# Designing a minibinder against a DinB-like protein

The target is a DinB-like domain-containing protein from Imperialibacter.

Target sequence: MSWVEIVVSQLKDVYSGSPWYGKPVRTILWEIIPERVGERPDASSHSVFQLAQHMLTWRTFVVEQLNGNEAYKVPLNSEKDWSPSDQINTESWSALLEDFDDNQKILLDLIQRTSTDTFEKQVPGKSYDFKHLIEGIVHHDIYHAGQIVTTAKIVGTYLPSS

The starting design is a 94-residue minibinder: SRKSELDLLFKRARRSRNRDYYLRGLQYAVTWQMSQLLDQSYDADEVDDLFDDFFDEHGGDPTEDEFEQFLLDFARDYFGADADALDEVFDRMQ

The site combines a helical surface around target R26, W30 and E31 with loops around S18, P24 and P34. Target W93, L97 and the C-terminal tail around L159 complete it. The binder presents mainly its second helix, flanked by parts of the first and third. Every complex described here is a computed model, and every binding outcome is a prediction rather than a measurement.

## The flanks of the interface

The first variant, W32Y+A44H, is predicted to weaken binding sharply relative to the starting design. Binder W32, in helix 2, originally rests against the target's G22, K23 and P24, while A44, in helix 3, only grazes target S16 and R26. The variant has no reliably modeled position on the target, and this result alone cannot say which mutation is responsible.

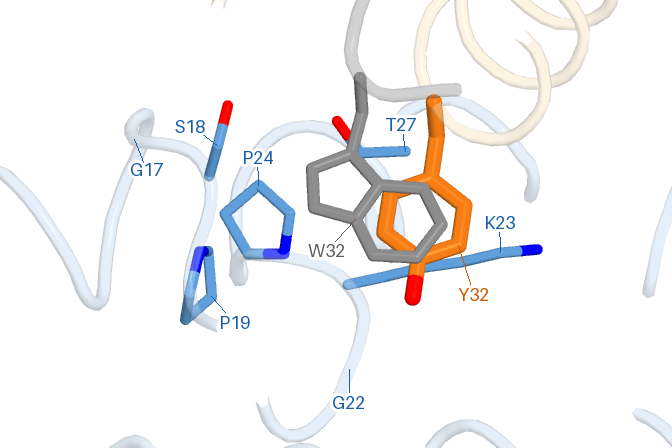
W32Y near target G22, K23 and P24, with the old side chain in gray, the new one in orange and target residues in blue, as in all the close-ups. Dashes in these pictures mark polar contacts in a single prediction; the description keeps to bonds found in a majority of the models.

With R12G+Y22V, predicted binding is also greatly reduced. Binder R12, in helix 1, and Y22, in helix 2, both lie against target L159, and Y22 also touches P34 and hydrogen-bonds to E35. Glycine and valine have far less reach, which may explain why the binding arrangement becomes uncertain.

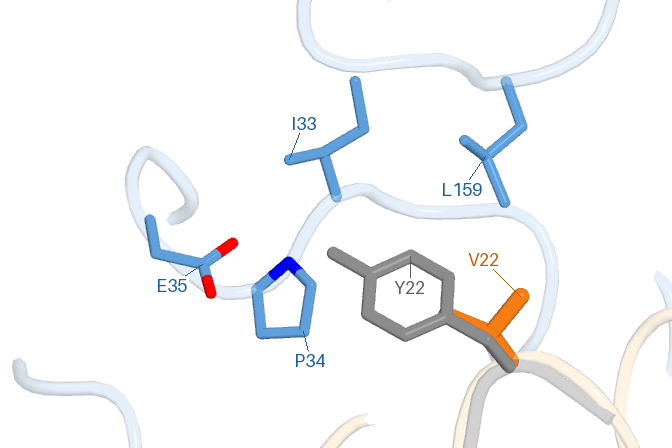
Y22V near target P34, E35 and L159, with the variant overlaid on the earlier design's pose.

A44H alone strongly reduces predicted binding, again leaving no dependable placement. The binder's alanine contributes little contact, but a histidine ring may be too bulky beside target S16 and R26. This mutation is enough to account for the first result, leaving the effect of W32Y open.

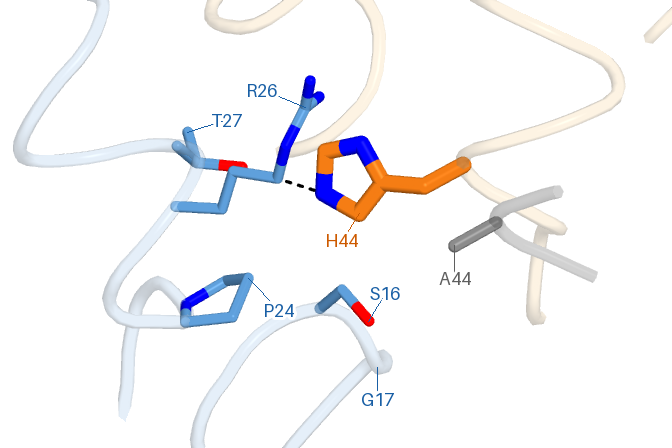
A44H beside target S16 and R26.

R24H+D48S is predicted to weaken binding. In helix 2, histidine keeps the contact that binder R24 makes with target W30. In helix 3, serine gives up the salt bridge between binder D48 and target R26. Binder R12 and Y22 also lose touch with target L159, and binder S35 loses its hydrogen bond to target S18. The missing charge pair is a plausible cause, though the mutations are not separated.

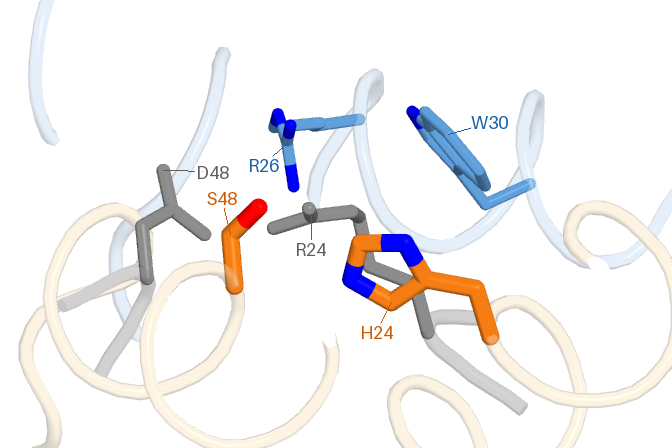
R24H+D48S with target W30 and R26.

R12Q brings a large drop in predicted binding, and the complex can no longer be modeled with confidence. Glutamine is shorter than arginine and uncharged, so the binder may need arginine's reach toward target L159, its charge, or both.

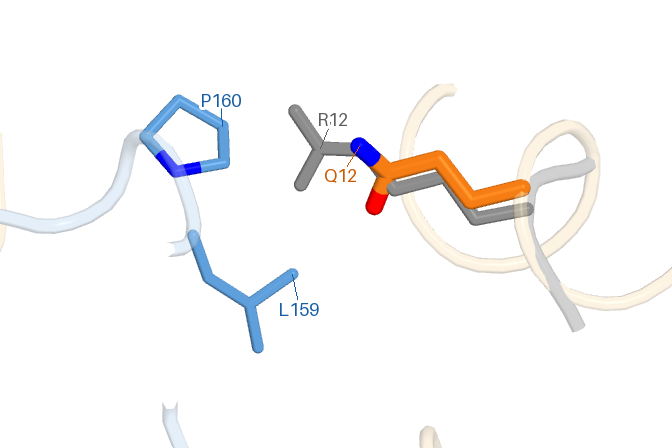
R12Q near target L159 and P160.

## The central helix and its surroundings

With A29S, predicted binding is improved. The binder's alanine, in helix 2, simply touches target E31, whereas serine forms a hydrogen bond with it. A hydroxyl suits an acidic neighbor and adds little bulk, which apparently outweighs the loss of the hydrogen bond between binder Y22 and target E35. This becomes the best design so far, and subsequent variants carry A29S.

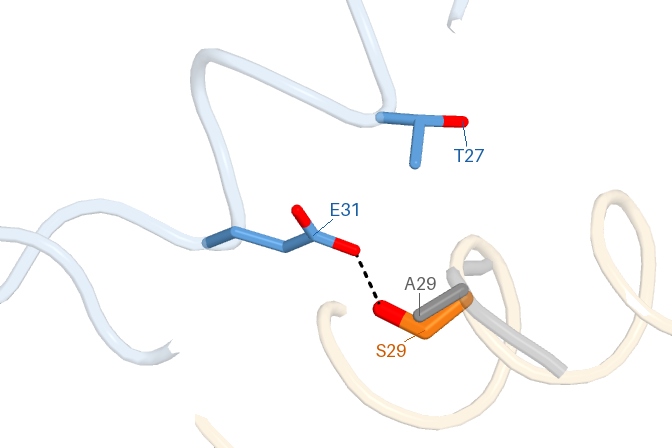
A29S beside target T27 and E31.

E5M leaves predicted binding essentially unchanged. Neither glutamate nor methionine at this helix 1 position makes a lasting contact with the target, and the mutation is not kept.

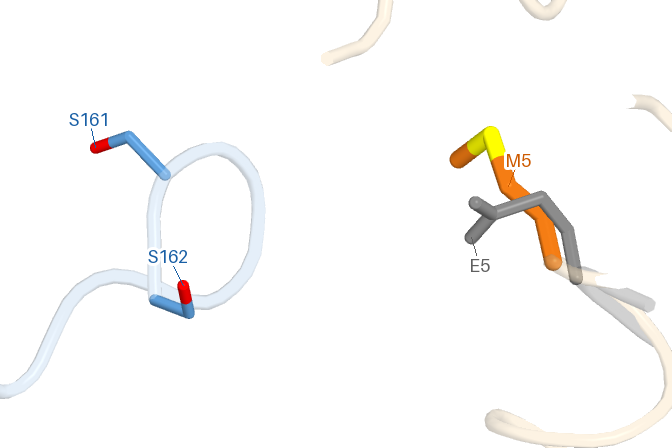
E5M with target S161 and S162.

R12H+Y28K is predicted to weaken binding severely, and no clear binding arrangement emerges. Binder R12 is again replaced opposite target L159, while Y28, in helix 2, gives up an aromatic ring that lies against target R26 and W30. Lysine could be repelled by R26, but position 12 is already known to be sensitive, so the loss cannot be assigned to Y28K.

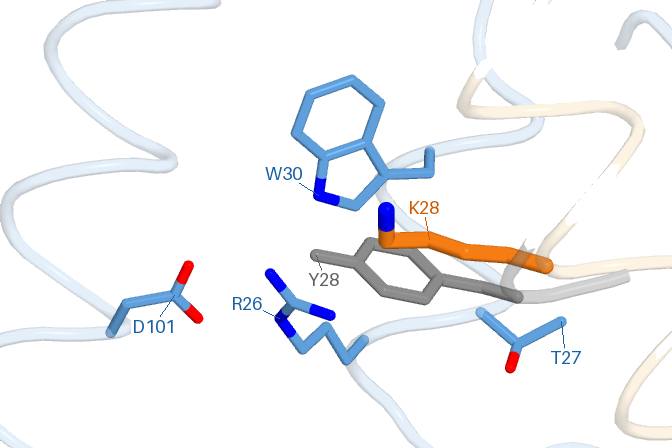
Y28K near target R26 and W30.

For E5F+A44D, predicted binding is reduced. Binder position 5 still has no persistent contact. The new aspartate touches and hydrogen-bonds to target S16, but binder Y42, in a nearby loop, stops nestling against that residue. Together with A44H, this suggests that larger side chains crowd position 44, although E5F may contribute.

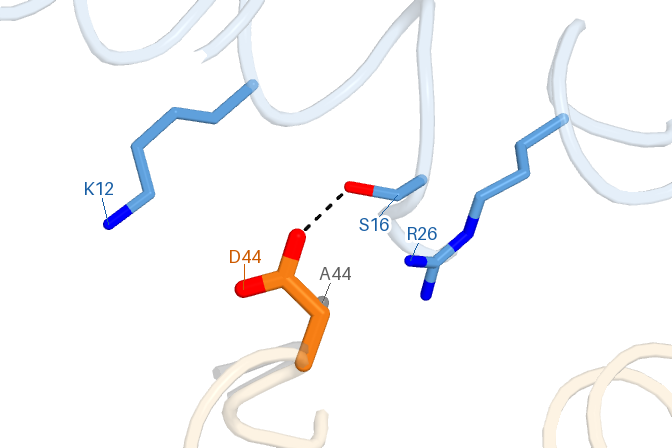
A44D near target K12, S16 and R26.

Y21I is predicted to weaken binding. Binder Y21, in helix 2, sits among target W30, P34, W93 and L97 and hydrogen-bonds to W93 and the backbone of L29 and I32. Isoleucine keeps much of the nonpolar contact but loses W93 and those hydrogen bonds, and new contacts with target P34 and E35 nearby do not compensate. The pocket appears to prefer a ring with a polar tip.

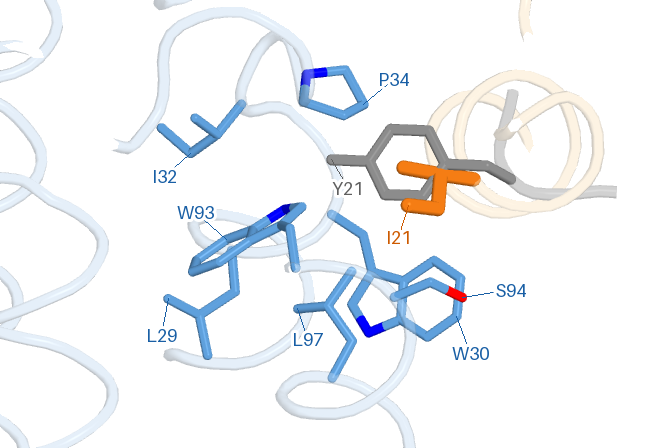
Y21I among target W30, P34, W93 and L97.

## The target's loop and its W30–R26 surface

K11E+W32Y is predicted to strengthen binding. Binder position 11, in helix 1, has no sustained target contact with either side chain. At position 32, tyrosine preserves tryptophan's contacts with target G22, K23 and P24, adds one with S18, and hydrogen-bonds to the backbone of K23 instead of G22. The smaller ring may fit this loop better, but an indirect effect of the charge reversal cannot be excluded. Both mutations join A29S in the best design so far.

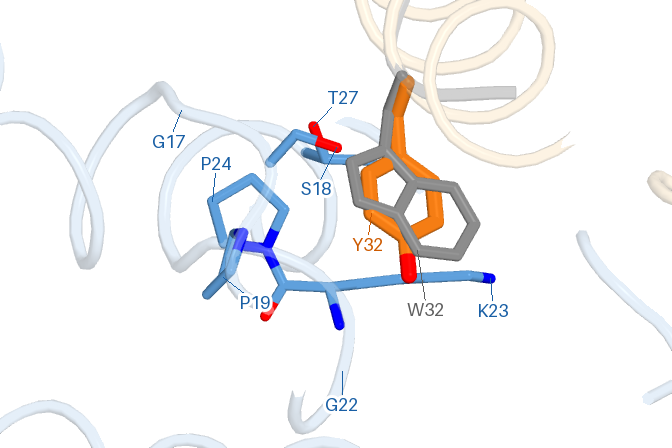
W32Y against target S18, G22, K23 and P24.

R24M greatly reduces predicted binding. Methionine still touches target W30, as histidine does in the earlier variant. Binder Y28 gains a hydrogen bond to target R26 but loses contact with T27, and binder Y32 loses S18. These shifts do not readily explain so large an effect. One possibility is that arginine offers a cation–π attraction to the tryptophan ring that neither replacement matches.

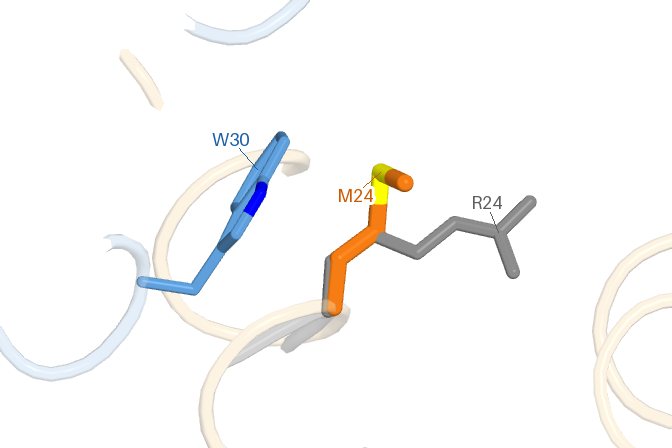
R24M beside target W30.

Predicted binding is reduced by D48E, even though the salt bridge to target R26 survives. The longer side chain brings its negative charge close to target D101, where repulsion is likely. Binder A44 gains a backbone hydrogen bond to R26, but Y28 loses contact with target T27 and Y32 loses its hydrogen bond to target K23. Length seems to matter here as well as charge.

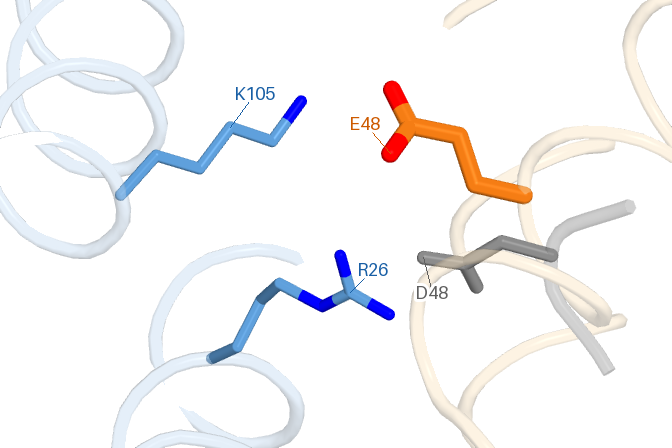
D48E near target R26 and K105.

With R12Q+Y32R, predicted binding falls steeply and the binder's placement is unresolved. The variant removes both the arginine against target L159 and the ring against the target's S18–P24 loop. Since R12Q alone has a similar effect on the starting design, little can be concluded about arginine at position 32.

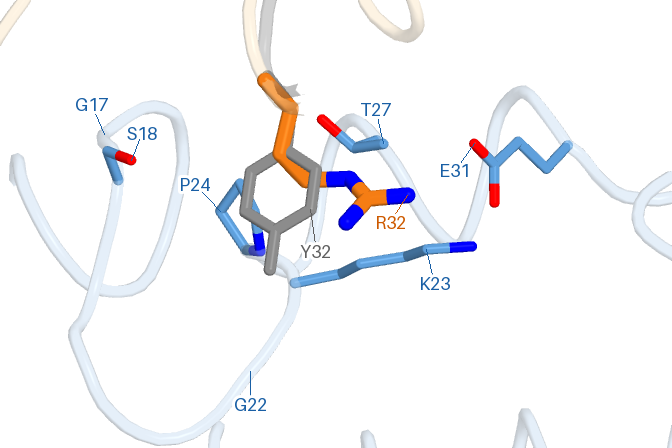
Y32R near target S18, G22, K23 and P24, with the variant overlaid on the earlier design's pose.

Y21M+Y28Q is predicted to weaken binding substantially. Methionine retains only target P34 from binder Y21's pocket and makes none of its hydrogen bonds. Glutamine at binder position 28 hydrogen-bonds to target R26 and still touches W30, but loses T27. Binder Y32 also loses its hold on target S18 and its hydrogen bond to K23. Removing both rings probably loosens the seating of helix 2, though their separate shares are unknown.

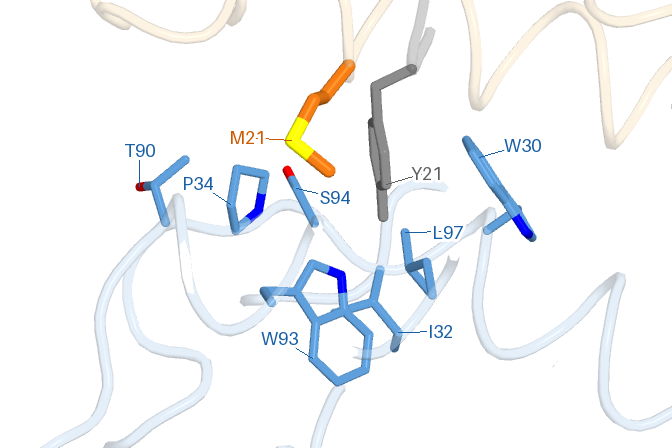
Y21M near target W30, P34, W93 and L97.

## The assembled interface

The best design overall carries K11E+A29S+W32Y. Its interface is confidently modeled, and its predicted binding is greatly improved over the start.

Final sequence: SRKSELDLLFERARRSRNRDYYLRGLQYSVTYQMSQLLDQSYDADEVDDLFDDFFDEHGGDPTEDEFEQFLLDFARDYFGADADALDEVFDRMQ

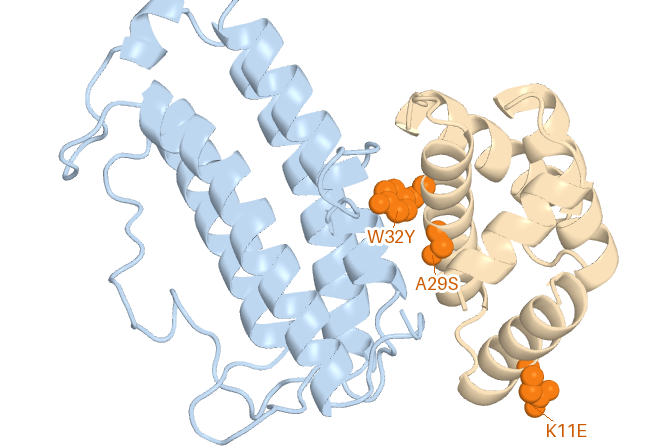
The final complex, with the target in pale blue, the binder in pale orange and side chains that differ from the start as orange spheres.

The predictions favor a binder whose second helix lays aromatic side chains along the site. Binder Y21 supplies a ring and a hydroxyl to the pocket by target W30 and W93, Y28 covers target R26, T27 and W30, and Y32 fits the S18–P24 loop. The evidence is most direct for Y21, since the other two are changed only in combination. Between the rings, the models favor arginine at binder position 24, against target W30, and a small hydrogen-bond donor at 29, facing target E31.

At the edges, the favored residues are arginine at binder position 12, beside target L159, alanine at 44, and a short acidic side chain at 48 to pair with target R26. Binder Y22 adds contact with L159, while S35, Q36 and Y42 hydrogen-bond to the target's S16–S18 stretch. The changes to avoid are replacing either of those arginines, enlarging position 44, lengthening the acid at 48 toward target D101, and trading Y21 for a purely nonpolar side chain.